Side-chain swaps in a minibinder against Hcp1

The target was a bacterial Hcp1 family effector, one of the ring-forming proteins of the type VI secretion system. The site lay mostly on its strands, where aromatic and aliphatic side chains were exposed. All structures here were modeled, and every binding outcome is a prediction drawn from them, not a measurement.

Target sequence: MAIDIFAKLGDIKGESLDSKHKDEIEVLSWSWGVTNAVTLAGSGAGQGRASFHDLSFTHKIDKASPVLMQACATGVHLKEATITHRKAGKGQQEFLVIKMNDVIVTAIMDAESREGDSAESVSLAFAKIDVAYRPAKADGSLDAGIHFKYDLKANKEA

Starting binder, 78 residues: DPLEEEIARLEARLDALYARQIVLLLQLMFLAVEIQKDPGNEALRREFARVRREKDRVKAEYRAVEDELEAVKRAARQ

Computed backbone of the complex, before any changes:
């Protein structure tokens, strides 16, 4: 897979040398999802509500790691965080951009492998999220975007 | 080179499956918001379950194609 993923978490500096994402964190994998206790249709039980999970990503341990650990331990609020997905190679544009506001690092988990790869998983909670997805067209340009925007504070009381 | 062509085909398939997973994830997010607004709506809950199953299936296919690509790359190095 030839996708570059970068995380910009407030002013926390990673080790990216990319010309457009310098000092951002180079992301290996990410996950975000929704779970709920949705029951099968036809039961008559209106059970369950959707609940959005924290967004998590993994990266190689780098100079951001001790700063992220401190942010987690102290509960520092970051004004914004951005995760950018770009197809690697020339001519590709950024096809998926996830912007979050009022962000807290909620968990850090470090792992070592036998091959010496040190990976760190970072979980982020946020008050607002804006997911912009622009699928590539056949000619390599990006199509019109799909936006998902959600304000967790505003909908918590509805 | 037949092995290089197969590698390119499998890599293109992985890209398509990745994009498909993004679309399905976004569909789940939109449905989740609609379900929160109307929790008793059985049609929305059925659609959420359907999309979730489809996303699980696409994820499983992604992993299978990853395994196949690794096997082809190993054969190309012999």
């Amino acid at each position: 897979m030839a996708i570059d993923i970068f995380a910009k978490l407030g002013d926390i500096k990673g080790e990216s040398l990319d010309s457009k994402h310098k000092d951002e964190i180079e992301v290996l994998s990410w996950s975000w999802g929704v779970t709920n206790a949705v029951t099968l249709a036809g039961s008559g039980a209106g059970q369950g509500r959707a609940s959005f999970h924290d967004l998590s990503f993994t990266h190689k341990i780098d100079k951001a790691s001790p700063v992220l650990m401190q942010a987690c331990a102290t509960g520092v609020h970051l004004k914004e965080a951005t995760i950018t997905h770009r197809k690697a190679g020339k001519g590709q544009q950024e096809f998926l951009v996830i912007k979050m506001n009022d962000v807290i690092v909620t968990a850090i988990m470090d792992a070592e492998s036998r091959e010496g790869d040190s990976a760190e998983s970072v979980s982020l909670a946020f008050a607002k999220i804006d997911v912009a997805y622009r699928p590539a067209k056949a000619d390599g340009s990006l199509d019109a975007g799909i936006h998902f925007k959600y304000d967790l504070k505003a909908n918590k009381e509805a | 080179d037949p092995l290089e062509e197969e590698i390119a085909r499998l890599e293109a398939r992985l890209d398509a499956l990745y994009a498909r997973q993004i679309v399905l994830l976004l569909q789940l997010m939109f449905l989740a918001v609609e379900i929160q607004k109307d929790p008793g709506n059985e049609a929305l809950r059925r659609e959420f379950a359907r999309v979730r199953r489809e996303k699980d299936r696409v994820k499983a296919e992604y992993r299978a194609v990853e395994d196949e690509l690794e096997a082809v790359k190993r054969a190309a190095r012999q």

The binder laid its first helix along the site, while R45 and F48 of its second helix met the target's V34 to V38 stretch. Each trial changed the template, meaning the best design so far.

In trial 1, incorporating I22->V, L26->W and M29->F was predicted to reduce affinity sharply. In the template, I22 lay against the target's F95, L96 and Y133, L26 against V131 and Y133, and M29 among W32, G33, V34, F52 and F148. The variant had no reliable placement. Two new rings may have crowded this face, though the shorter valine could also have been responsible.

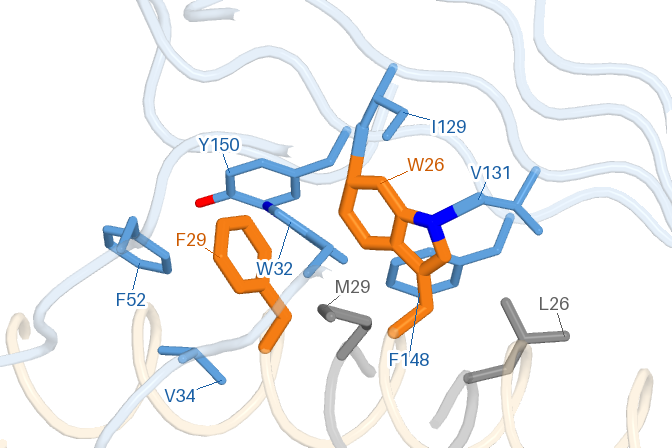
Binder swaps M29->F and L26->W near target W32, V34, F52, V131 and F148, with old side chains gray, new ones orange and target residues blue. Only one of the repeated predictions is pictured each time, with dashes for its possible hydrogen bonds; the description keeps to bonds found in a majority of the models.

In trial 2, modeled binding strength for the L26->F, L28->I and F48->Y variant seemed lower than for the template. Binder L28 had only grazed target V34, while F48 rested on V34 and N36. No dependable bound structure emerged. An aromatic ring at position 26 was again a suspect, but its effect could not be separated from the others.

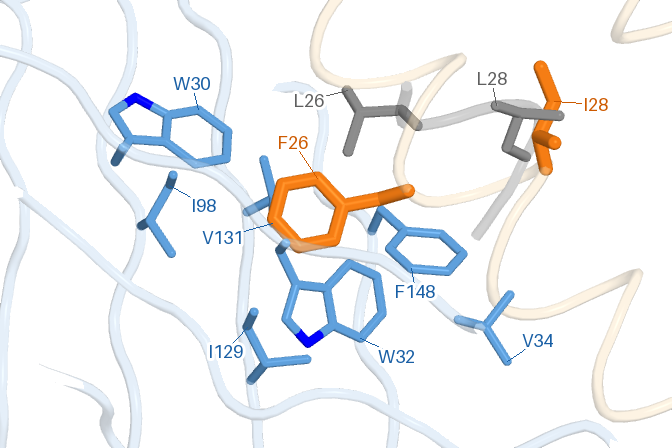
Binder swaps L26->F and L28->I near target W30, W32, V34, V131 and F148.

With L14->I and F30->I engineered in for trial 3, the target was expected to find the binder a looser partner. Binder L14 had no lasting contact, whereas F30 leaned on target F148. The variant's position was uncertain. Losing the aromatic pairing may have mattered, as may isoleucine's weaker preference for helices.

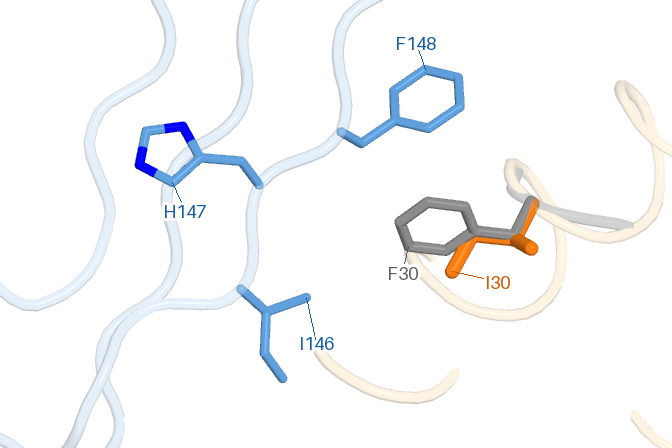
Binder swap F30->I, overlaid on the template's pose, beside target I146, H147 and F148.

In trial 4, incorporating I22->L, V33->Y and F48->I was predicted to cut affinity heavily. Binder V33 had sat against target F148 and Y150, where tyrosine may have been too large. Leucine also reshaped the side chain facing target F95, L96 and Y133. Without a trustworthy complex, the cause stayed open.

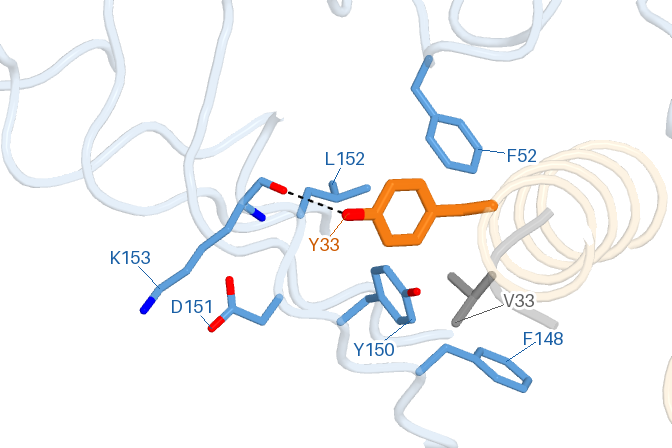
Binder swap V33->Y near target F52, F148 and Y150.

In trial 5, computed binding strength for the F30->W and R45->Q variant seemed level with the template. The binder's new tryptophan still met target F148, and its glutamine still met V38. Binder V33 also reached target F52, and I35 reached N36 and A50, to no net benefit. A larger ring and the loss of a charge appeared tolerable, but neither was kept.

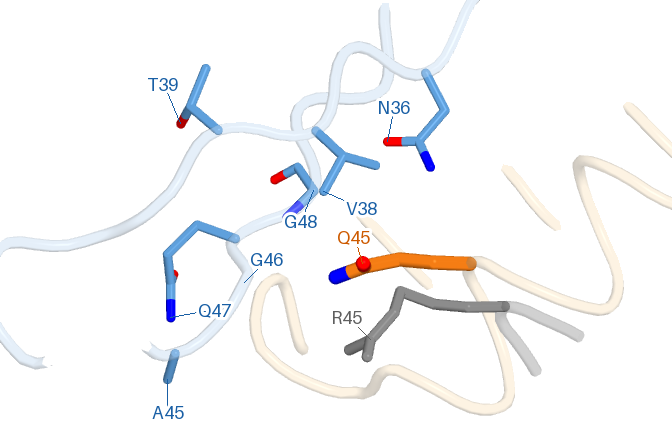
Binder swap R45->Q near target N36, V38, G46 and G48.

With I22->F, L26->I and Q36->S engineered in for trial 6, the target was expected to find the binder a much looser partner. Binder Q36 had hydrogen-bonded to target Y150 and the backbone of A50, a reach serine probably could not match. Two central hydrophobic residues changed shape as well, and the variant could not be placed with confidence.

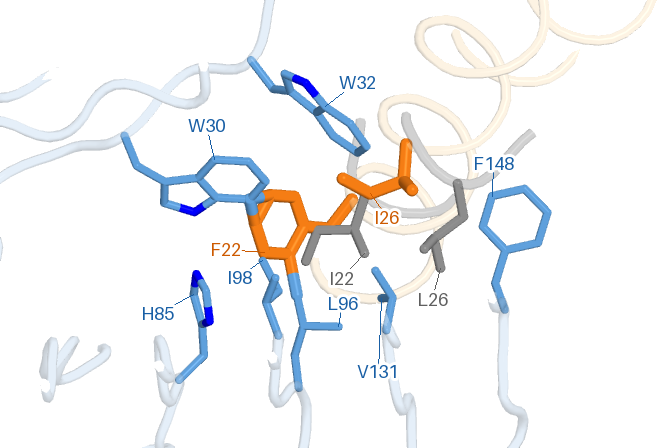
Binder swaps L26->I and I22->F near target W30, W32, L96 and V131.

In trial 7, incorporating Y18->V, L25->I and M29->V was predicted to reduce affinity greatly. Binder Y18 had lain against target I3 and F95 and hydrogen-bonded to W30, which L25 also touched. Valine offered neither ring nor hydroxyl, and all three replacements branched next to the backbone, which can strain a helix. No convincing complex was obtained.

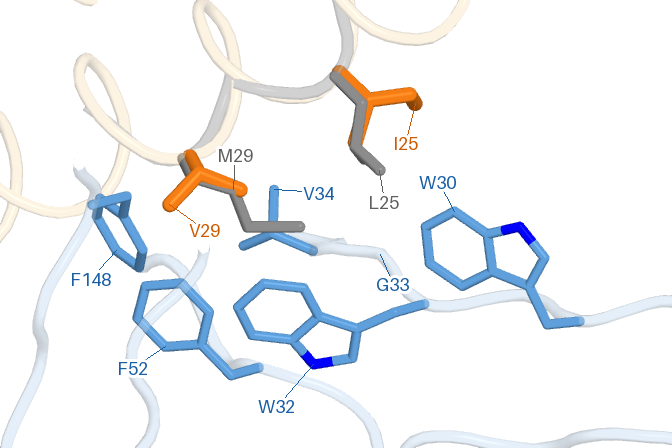
Binder swaps M29->V and L25->I, overlaid on the template's pose, near target W30, W32, V34, F52 and F148.

In trial 8, modeled binding strength for the D15->Q, A19->L and Q36->W variant seemed far below the template's. Binder D15 had formed a salt bridge with target K87, and A19 had brushed Y133. Tryptophan was unlikely to reproduce the hydrogen bonds of binder Q36, but with the bound arrangement unresolved, that was only one possible cause.

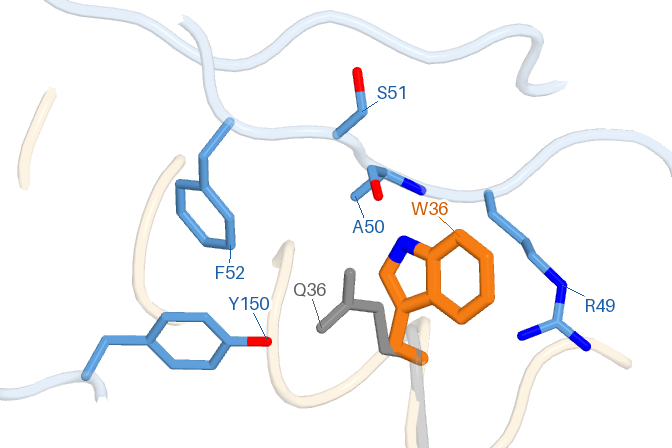
Binder swap Q36->W, overlaid on the template's pose, near target R49, A50, F52 and Y150.

With E42->N, R45->M and F48->T engineered in for trial 9, the target was expected to find the binder an essentially unchanged partner. The asparagine and threonine made no lasting contacts, and the methionine only skimmed target N36, V38 and G46. Meanwhile binder K37 formed a salt bridge with target E157, and R52 hydrogen-bonded to the V34 backbone. The second helix's contacts therefore looked replaceable, and the starting design remained the template.

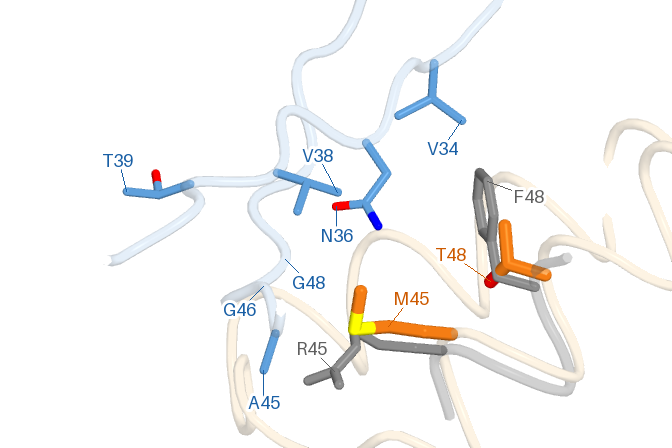
Binder swaps R45->M and F48->T near target V34, N36, V38 and G46.

In trial 10, incorporating V23->R, M29->S and R45->Q was predicted to boost affinity substantially. Binder R23 lay against target Y133, as valine had, and Q45 lightly touched N36, V38 and G46 to G48. Binder S29 kept target F52 and F148 but gave up methionine's contacts with W32, G33 and V34. Binder V33 gained target F52, and I35 and Q36 closed on A50, although Y18 lost its hydrogen bond to W30. The small serine may have let the helix seat better, though no swap was tested alone. This variant became the template.

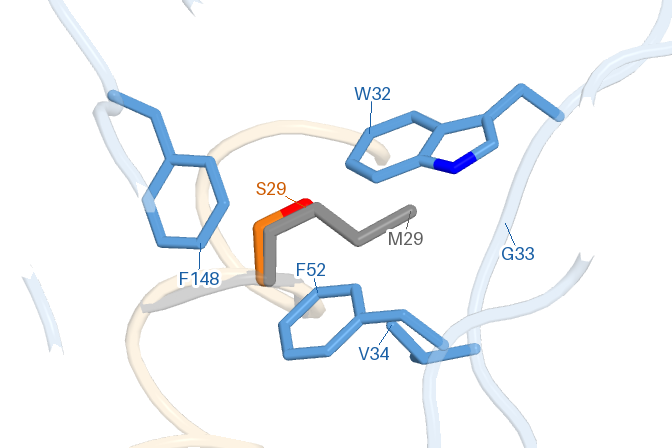
Binder swap M29->S among target W32, G33, V34, F52 and F148.

In trial 11, computed binding strength for the E11->D and I22->V variant seemed much lower than for the new template. Binder E11 had only grazed target M1, whereas I22 sat firmly against F95, L96 and Y133. No reliable complex was available to inspect, but trimming a carbon from that hydrophobic contact seemed the likelier cause.

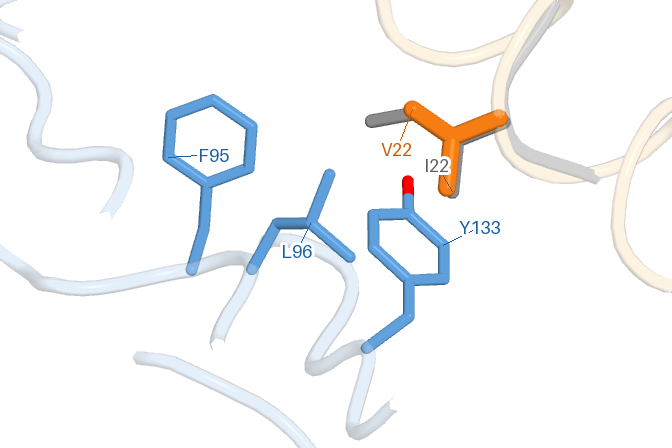
Binder swap I22->V beside target F95, L96 and Y133.

With A19->H, I22->V and A32->G engineered in for trial 12, the target was expected to find the binder a far looser partner. Binder A19 had been just within reach of target Y133, and A32 had rested on V34 and F52. The variant's placement was again doubtful. Valine at position 22 was the feature it shared with trials 1 and 11.

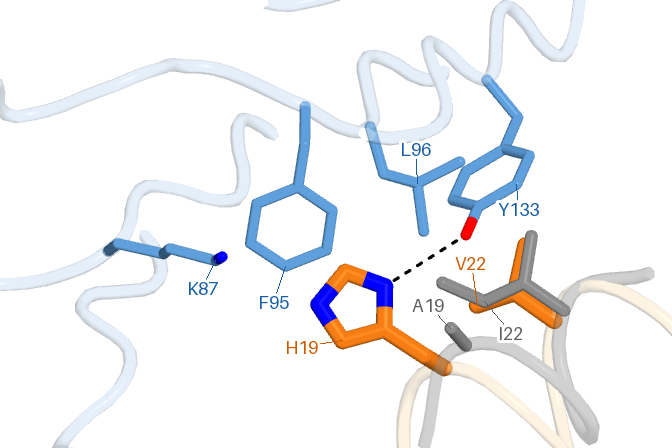
Binder swaps I22->V and A19->H near target K87, F95, L96 and Y133.

In trial 13, incorporating L28->M and K73->R was predicted to leave affinity about the same. The flexible methionine made fuller contact with target V34 than leucine had, while binder position 73 stayed clear of the interface. The extra contact apparently added little, and the template stood.

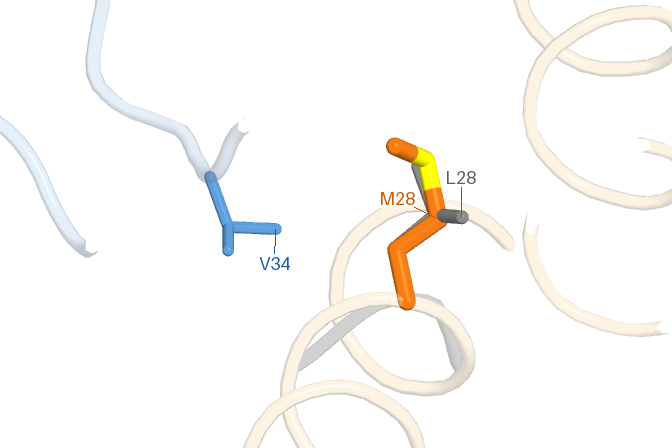
Binder swap L28->M beside target V34.

In trial 14, modeled binding strength for the Y18->N and G40->E variant seemed far lower than for the template. Asparagine probably could not cover target I3 and F95 as the tyrosine ring had, echoing trial 7. However, binder G40, which brushed target Q47, lay in the loop between the helices, and replacing it may have disturbed the turn. The bound structure was too uncertain to distinguish these explanations.

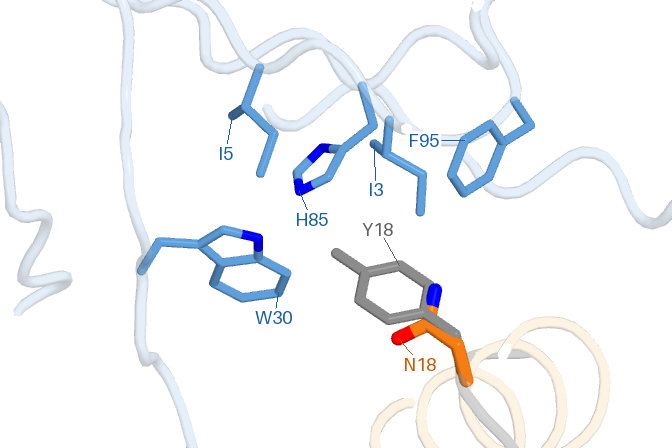
Binder swap Y18->N, overlaid on the template's pose, near target I3, I5, W30, H85 and F95.

With D15->V, A32->G and K73->R engineered in for trial 15, the target was expected to find the binder a tighter partner. Binder V15 gave up the salt bridge to target K87, G32 only skimmed V34, A50 and F52, and R73 remained away from the site. Binder S29 lost target F52, but Y18 regained its hydrogen bond to W30, and E42 made one to the G46 backbone. The swapped residues' own contacts did not explain the gain, though removing a methyl group at position 32 may have let the helix settle. All three swaps entered the template.

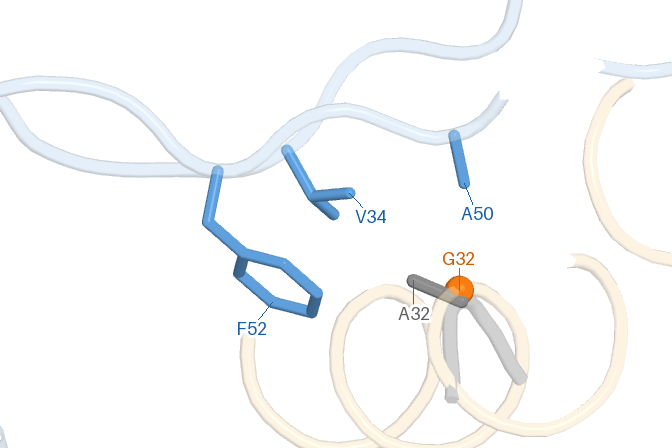
Binder swap A32->G near target V34, A50 and F52.

In trial 16, incorporating E11->D and A19->H was predicted to boost affinity. Binder E11 had by then been touching target M1 and hydrogen-bonding to its backbone, whereas D11 merely grazed A2. Binder H19 lay against target F95 and Y133 and hydrogen-bonded to Y133, including through backbone, while Q45 gained target G48. Histidine, both aromatic and polar, plausibly suited this spot and supplied the gain. Both swaps were carried forward. Together with trial 15, this also pointed to I22->V as the main liability in trials 11 and 12.

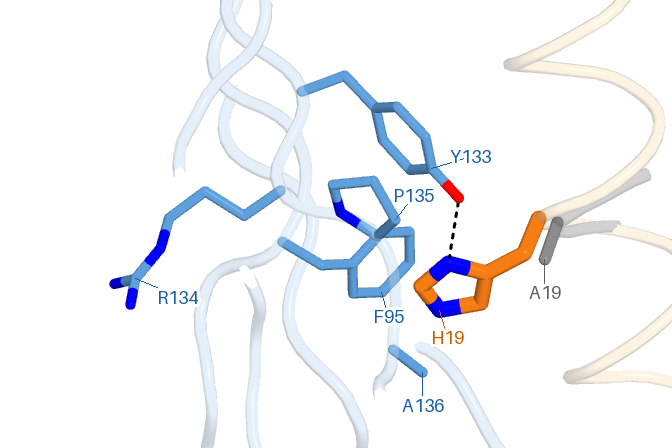
Binder swap A19->H beside target F95, Y133, R134 and P135.

In trial 17, computed binding strength for the S29->M, G32->A and Q45->R variant seemed much lower than for the template. These swaps restored starting residues. Binder M29 recovered its broad contacts, A32 met target V34, and R45 hydrogen-bonded to N36 and the G46 backbone. Yet binder L26 lost target I146, V33 lost F52 and I35 lost N36. Since position 45 had seemed tolerant, the bulk at 29 and 32 more likely propped the helix away from the strands. The arginine at 23, still present, was evidently not enough on its own.

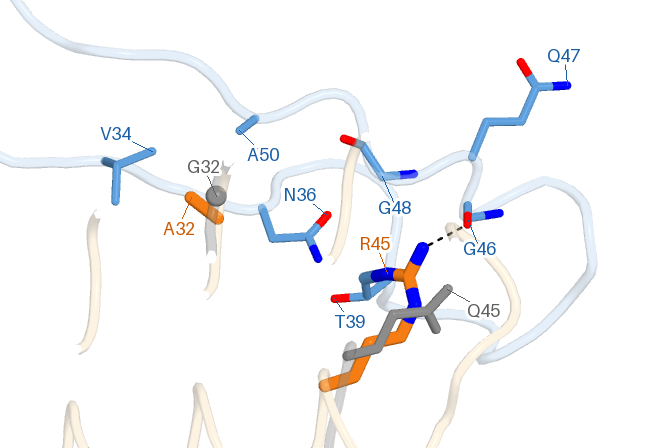
Binder swaps Q45->R and G32->A near target V34, N36, G46, G48 and A50.

The best design came from trial 16 and was predicted to bind far better than the start. It carried E11->D, D15->V, A19->H, V23->R, M29->S, A32->G, R45->Q and K73->R, and its modeled interface was a confident one.

Final sequence: DPLEEEIARLDARLVALYHRQIRLLLQLSFLGVEIQKDPGNEALQREFARVRREKDRVKAEYRAVEDELEAVRRAARQ

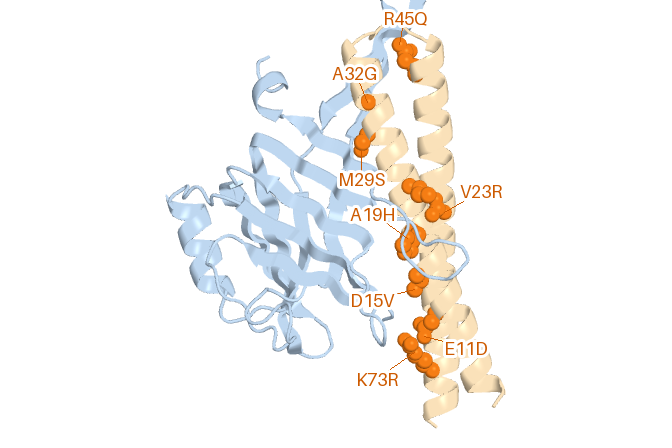
The final complex, with the target pale blue, the binder pale orange and side chains that differ from the start shown as orange spheres.

The predictions favored a first helix fitted closely to the target's hydrophobic strands. At one end, they favored binder Y18 against target I3, H85, F95 and W30, and I22 against F95, L96 and Y133, with H19 and R23 adding hydrogen bonds to Y133. In the middle, they favored leucines at binder 25 and 26, covering target W30, W32, V131 and I146, and an aromatic ring at 30 against F148. Farther along, they favored a compact binder V33 against target F52, F148 and Y150, I35 against N36, G48 and A50, and Q36 hydrogen-bonded to A50 and Y150.

Very small residues were preferred at binder 29 and 32, even at the cost of direct contacts, while the second helix and the salt bridge at 15 looked negotiable. The predictions argued against replacing binder I22, removing the ring at 18, enlarging 26, 29, 32 or 33, and giving up Q36. Because the swaps always came in groups, these cautions remained inferences, with the case for keeping I22 the strongest.